Recognition of a uracil-DNA glycosylase by an antibody Fv

Target, uracil-DNA glycosylase from Bacillaceae: MISNKYQVCATCIHFQSTRTDQRMTYRCKRLGFETKPDYSFDCWTPTDTVIKLMKKRGDLPNDERT

Starting Fv: VH: QVQLVQSGAEVKKPGSSVKVSCKASGGSISNHLVSWVRQAPGQGLEWMGWILMVIGMTNYAQKFQGRVIITADESSNTAYMELNSLKSEDTAVYYCAKTHSERHRDRPPDLASYLDIWGQGTMVTVSS VL: DIVLTQTPLSLPVSLGDQASISCRSSQSALKSYGKNSIHWYLQKPGQSPKLLIYKVSNRFSGVPDRFSGSGSGTDFTLKISRVEAEDLGVYFCSQDDPSDRHTFGAGTKLELK

This is the structural model for those sequences.
């Protein structure tokens, strides 16, 4: 499996942060459970902002889809 | 093995700012949280905040909110901690430390957070 | 806010002794896979802290088996079965929270009699 340095929950379209009583909690809206910004799951889908960042840095893998 | 190497000791006057660097070698830390923890002379450890290196997302301890700025230069694998409006009580050794992160497939994750790799520390002395 | 109370603050020993260090948390450490768990760090003289025990009882890589952690609820213990000279230093317990924030105990100094 090729390691993708962007593949964390904080860069995923399903990442949800919630402030409750001075605490931040994080959830994966797709998988339905609590997570952390730097955790990683195979179902990862980057946000558009992250895709632009990947392009700006030259970090997109082989660009065969486009 | 990942190693965290910090910038050298600094002597500062009250009211000034300090910026400490923390460079990772032996592996990328782009997909990890890096925390900053300080220790005043003869005192315990005090967590200041973390940064997610790849996108610069941060979380600060309430005590330091408004005075600390944690940043990252992802291309150089380096995190920075800037502390403003320094006072004598900010005299401390400042450490960076990497948070252990887990890779999961399809199960609820282990949510434990602990600091598995520490930098060597940077002494910051604030004196008039 | 979490408060961690370590006892004793100073623990004089002879080499070969068993040592026991207590950490009490103002908030229950959860066994539900790492939520608000307890971790132990050692800071040897002149060095940065190093991880010893994570999630109550798991030894970090390279940590000798003479170190063991135990506990539940609010009460946690680090034991050293036979103290060696390289074990001297200050031991900190720590508790994390769901935001990846960290709280540390005041430390227990393990020192020779």

The site combined a loop-rich stretch from Phe33 to Asp42, a strand bearing Arg23 to Tyr26, and a patch around Lys5, Tyr6, Thr11 and Arg57. Binder residues are marked HC (heavy chain) or LC (light chain) and numbered sequentially along each chain; unmarked residues belong to the target. All structures and effects on binding were computed, and none was tested experimentally. Each variant was built on, and compared with, the running best, initially the starting Fv.

1. All told, the HC R105Y variant was predicted to bind the target more strongly. In CDR-H3, HC Arg105 had formed a salt bridge with Asp42, whereas the tyrosine packed against that residue. The ion pair was apparently dispensable, perhaps because its attraction barely repaid the cost of shedding water. This variant became the running best.

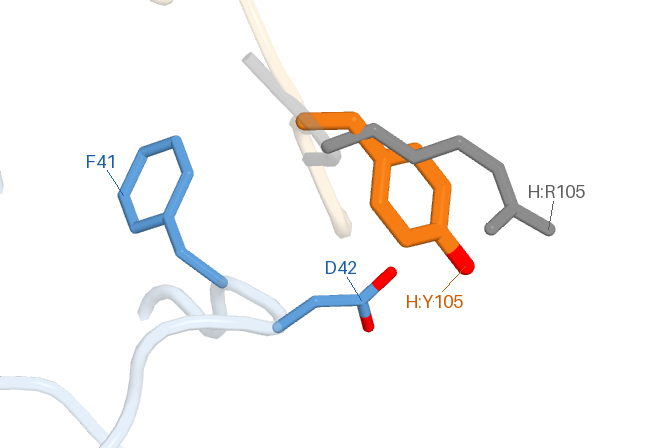
HC R105Y beside Phe41 and Asp42, with the old side chain gray, the new one orange and target residues blue. Here and below, any dashes link polar atoms that lie close in one sampled model; the text goes by what most predictions agree on, which may be fewer bonds.

2. Predicted binding, given HC P109F + LC D96E, dropped. HC Pro109 had nestled against Phe33, Tyr39 and Phe41, but phenylalanine found no stable contact. LC position 96 only grazed Lys36 with either acid. Losing proline's compact fit against the aromatic rings was the likelier cause, although the replacements were not separated. Neither was kept.

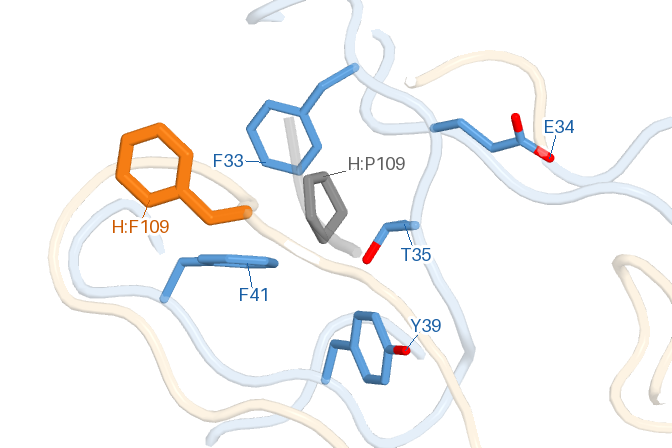
HC P109F with Phe33, Tyr39 and Phe41.

3. For LC S99N, modeled binding was much lower. Like the serine in CDR-L3, asparagine hydrogen-bonded to the Met24 backbone, and it also packed against that residue. Nearby, HC Leu52 took over from HC Trp50 in contacting Pro37. These modest shifts did not explain so large a loss. Serine was retained.

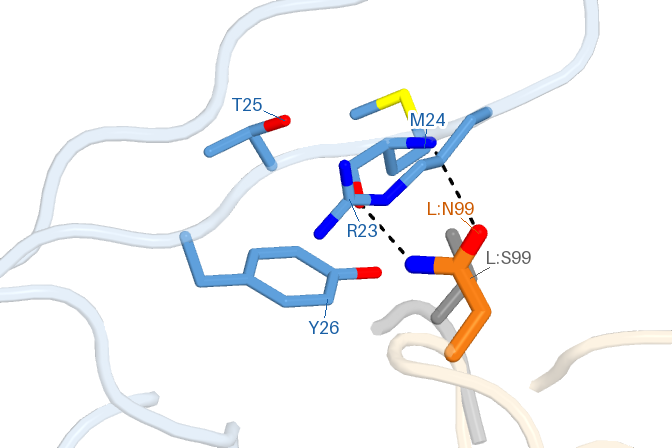
LC S99N beside the strand from Arg23 to Tyr26.

4. Introducing HC W50Q + HC H104R + HC D110N + LC P98N lowered the predicted affinity. HC position 50 lost its packing on Pro37. HC Arg104 lacked the histidine's packing on Tyr39 and Phe41 and its main-chain hydrogen bond with Ser40, while HC Asn110 lost a backbone hydrogen bond to Tyr39. LC Asn98 exchanged proline's contact with Arg23 for a hydrogen bond to Glu34, apparently too little compensation. The set was discarded, with no single cause identified.

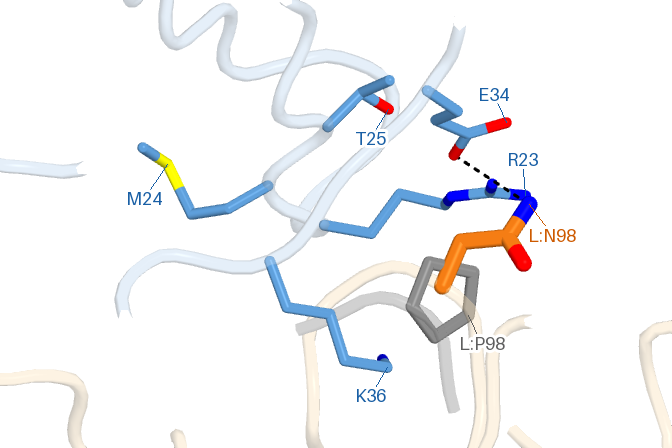
LC P98N with Arg23, Glu34 and Lys36.

5. Overall, the HC S28I + LC S99Y variant probably bound more weakly in the model. HC position 28 made no lasting contact before or after. LC Tyr99 spread across Arg23, Met24 and Thr25 but gave up serine's hydrogen bond to the Met24 backbone. Together with the asparagine variant, this hinted that a small side chain suited the position. The running best stood.

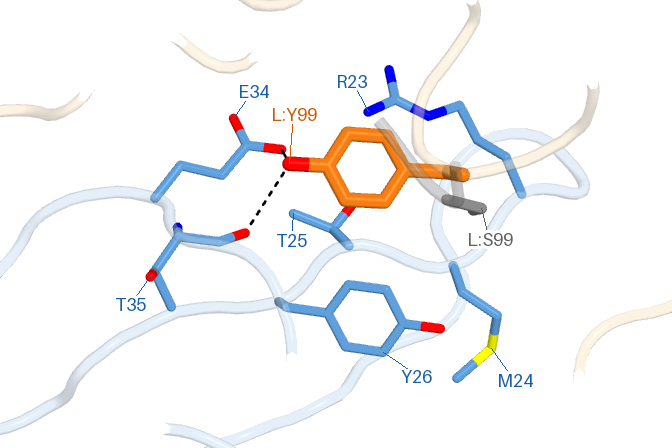
LC S99Y against Arg23, Met24 and Thr25.

6. With HC I55F, computed binding fell sharply. In CDR-H2, isoleucine had packed on Thr11; phenylalanine kept that contact and also reached Val50. The added contact offered no explanation for the loss, though a rigid ring may have fitted this helical surface less well than a branched aliphatic group. Isoleucine stayed.

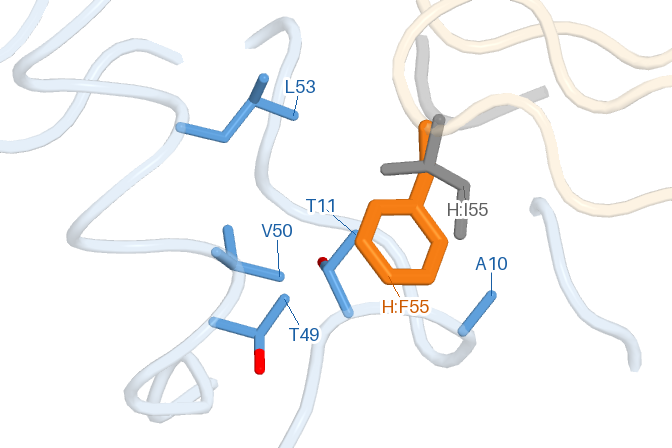
HC I55F near Ala10, Thr11 and Val50.

7. For HC V54I + LC D100S, predicted binding was higher. HC Ile54 preserved valine's packing on Tyr6 and backbone hydrogen bond to Arg57, and extended to Lys5. LC Asp100 had formed a salt bridge with Lys36 but lay close to the like-charged Asp38; serine hydrogen-bonded to Lys36 without that repulsion. HC Ser113 also gained contact with Lys36, while HC Tyr105 left Asp42. Fuller packing, relieved repulsion or both could have been responsible. The pair entered the running best.

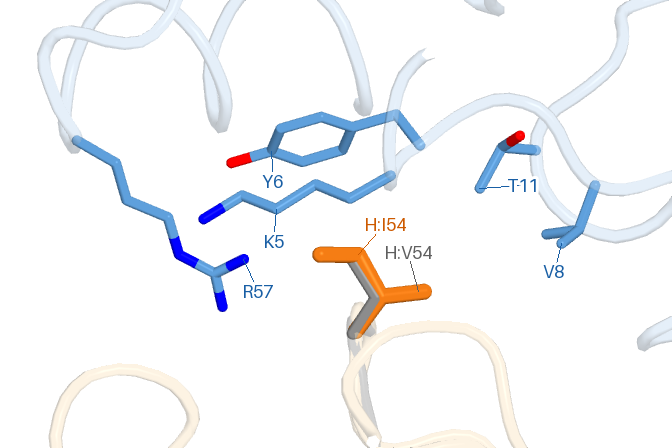
HC V54I with Lys5, Tyr6 and Arg57.

8. Introducing LC Y33N + LC P98S reduced the modeled affinity. LC Tyr33, in CDR-L1, had packed on Lys36 and hydrogen-bonded to it, but the shorter asparagine made no persistent contact. LC position 98 traded a backbone hydrogen bond to Lys36 for a bond to the Met24 backbone. Both replacements thus withdrew support from Lys36, a plausible source of the decline. The pair was set aside.

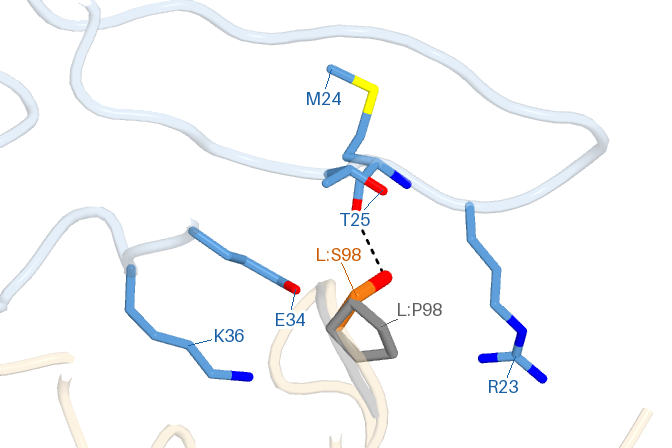
LC P98S with Met24 and Lys36.

9. Taken as a whole, the HC Y105F + HC P109G + HC A112M + HC S113T variant was predicted to bind far more weakly. HC Phe105 gained packing on Tyr39 and Phe41 and a main-chain bond with Ser40, and HC positions 112 and 113 kept their contacts with Tyr39 and Lys36, respectively. HC Gly109, however, lost all of proline's aromatic packing and probably loosened the loop. Suspicion again fell on removing this proline, though without isolating it. None was adopted.

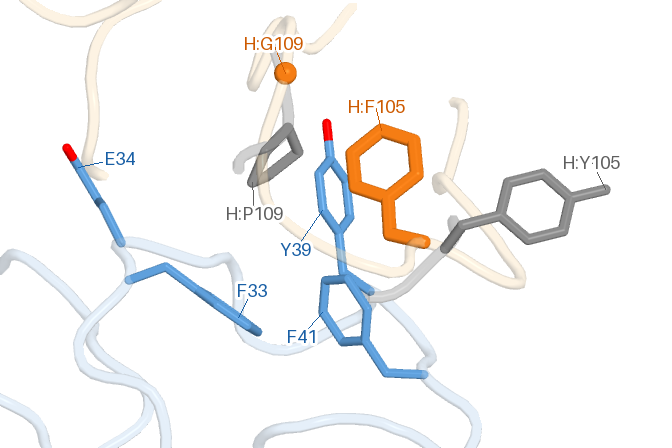
HC Y105F + HC P109G with Phe33, Tyr39 and Phe41.

10. Expected binding, given HC I54Y, dropped steeply. Isoleucine had rested against Lys5 and Tyr6, its backbone bonded to Arg57; with tyrosine, the complex could not be modeled reliably. A space that accepted valine and isoleucine may have been too tight for an aromatic ring. The running best was unchanged.

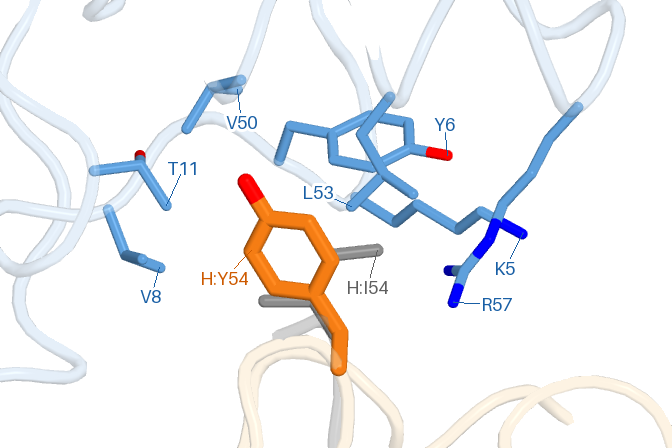
HC I54Y near Lys5, Tyr6 and Arg57.

11. For HC H104M, computed binding was lower. Histidine had packed on Tyr39 and Phe41. Methionine kept Phe41 and made a main-chain hydrogen bond with Ser40, but lost Tyr39. A flat ring appeared to suit these aromatic neighbors better than a flexible chain, consistent with the earlier arginine variant. Histidine remained.

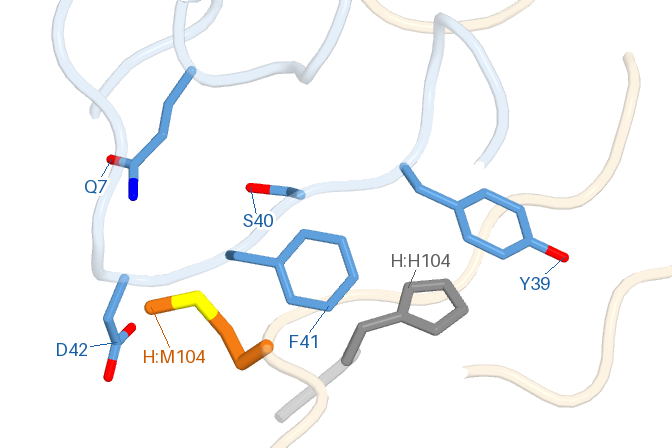
HC H104M with Tyr39, Ser40 and Phe41.

12. Introducing HC M53P + HC Y105K + LC L30V + LC P98S raised the predicted affinity. HC Pro53 brushed Arg57, where methionine had made no firm contact; HC Lys105, like tyrosine, merely grazed Phe41; and LC position 30 stayed off the target. LC Ser98 gave up proline's backbone bond to Lys36, hydrogen-bonded to the Met24 backbone and packed on Thr25. HC Asp106 gained a bond to the Asp42 backbone despite their like charges. No replacement could be credited alone, but the result suggested that LC Y33N had been the liability in variant 8. All were carried into the running best.

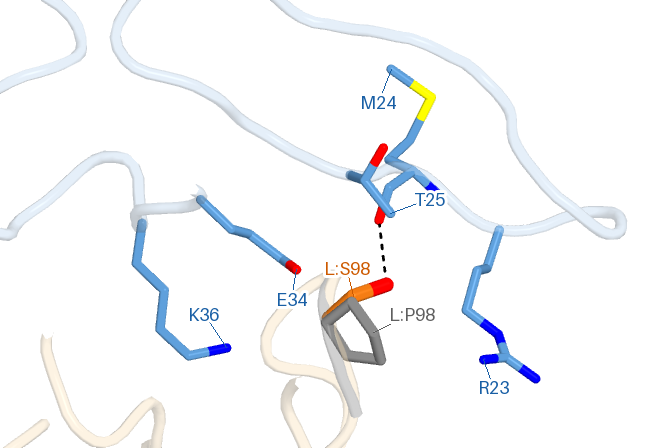
LC P98S with Met24, Thr25 and Lys36.

13. On balance, the LC D97Q variant was modeled as binding more weakly. Both residues bonded to Lys36 through their backbone, while LC Ser99 lost a hydrogen bond to the Met24 backbone. The effect was perhaps indirect, with aspartate shaping CDR-L3 or adding favorable charge near the lysine. Aspartate was kept.

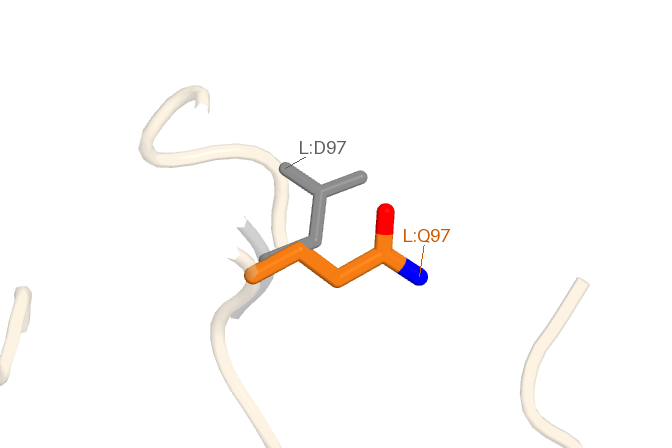
LC D97Q, with no target residue close enough to be drawn.

14. Predicted binding, given HC L111T, fell substantially. Leucine had lain across Glu34, Thr35, Lys36 and Tyr39, whereas threonine scarcely reached Lys36 and Tyr39. HC Asp106 also lost its hold on Leu31 and Asp42. The smaller, more polar side chain probably left this surface poorly covered and unsettled CDR-H3. The replacement was dropped.

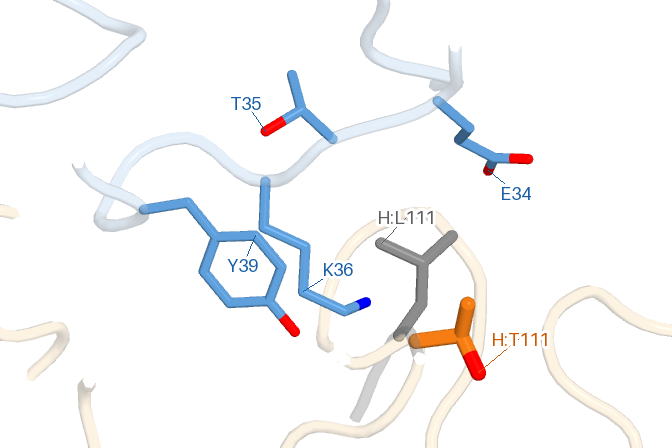
HC L111T with Glu34, Thr35, Lys36 and Tyr39.

15. For HC S113A + LC D96S + LC S98D + LC S100N, expected binding was much lower. HC Ala113 lost most of serine's contact with Lys36, and LC Ser96 forfeited a salt bridge to it, although LC Asn100 maintained a hydrogen bond there. LC Asp98 exchanged the Met24 backbone bond for a salt bridge with Arg23, at the price of approaching the like-charged Glu34. Weaker support for Lys36 and new repulsion may both have contributed. The set was not retained.

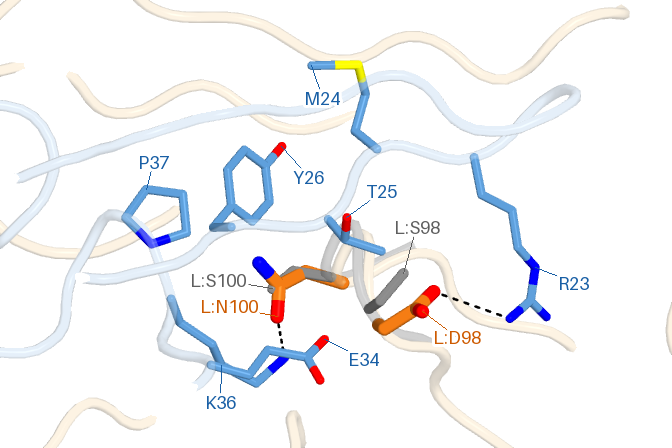
LC S98D + LC S100N with Arg23, Glu34 and Lys36.

Variant 12 was the best overall, with a confidently modeled interface and predicted binding far stronger than that of the starting Fv. It carried HC M53P + HC V54I + HC R105K + LC L30V + LC P98S + LC D100S.

Final Fv: VH: QVQLVQSGAEVKKPGSSVKVSCKASGGSISNHLVSWVRQAPGQGLEWMGWILPIIGMTNYAQKFQGRVIITADESSNTAYMELNSLKSEDTAVYYCAKTHSERHKDRPPDLASYLDIWGQGTMVTVSS VL: DIVLTQTPLSLPVSLGDQASISCRSSQSAVKSYGKNSIHWYLQKPGQSPKLLIYKVSNRFSGVPDRFSGSGSGTDFTLKISRVEAEDLGVYFCSQDDSSSRHTFGAGTKLELK

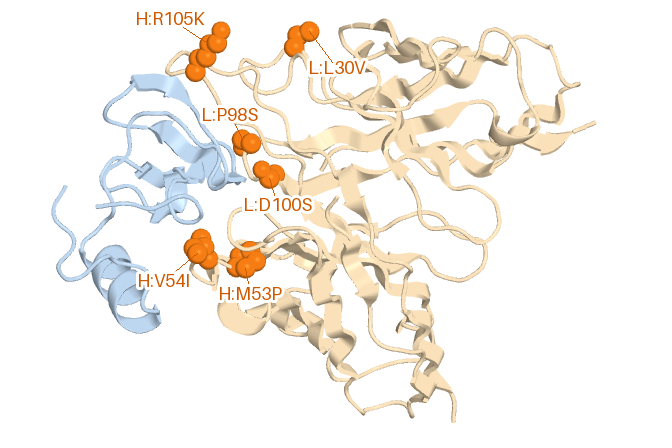
The final complex, with the target pale blue, the binder pale orange and side chains differing from the start as orange spheres.

The predictions favored close-fitting side chains along the target's Phe33 to Phe41 stretch: a ring at HC 104, proline at HC 109 and leucine at HC 111. In CDR-H2, they favored branched aliphatic residues at HC 54 and HC 55 and strongly disfavored the aromatics tried there, while HC Trp50 and HC Met57 covered Pro37. Lys36 appeared best served by a polar surround that included LC Asp96, the LC Asp97 backbone and LC Ser100, with LC Tyr33 preserved. Small hydroxyl side chains at LC 98 and LC 99 suited the Met24 backbone. The changes to avoid, on these predictions, were enlarging already snug residues, shortening HC Leu111 and, more tentatively, placing acids beside Glu34 or Asp38, even when they offered a salt bridge.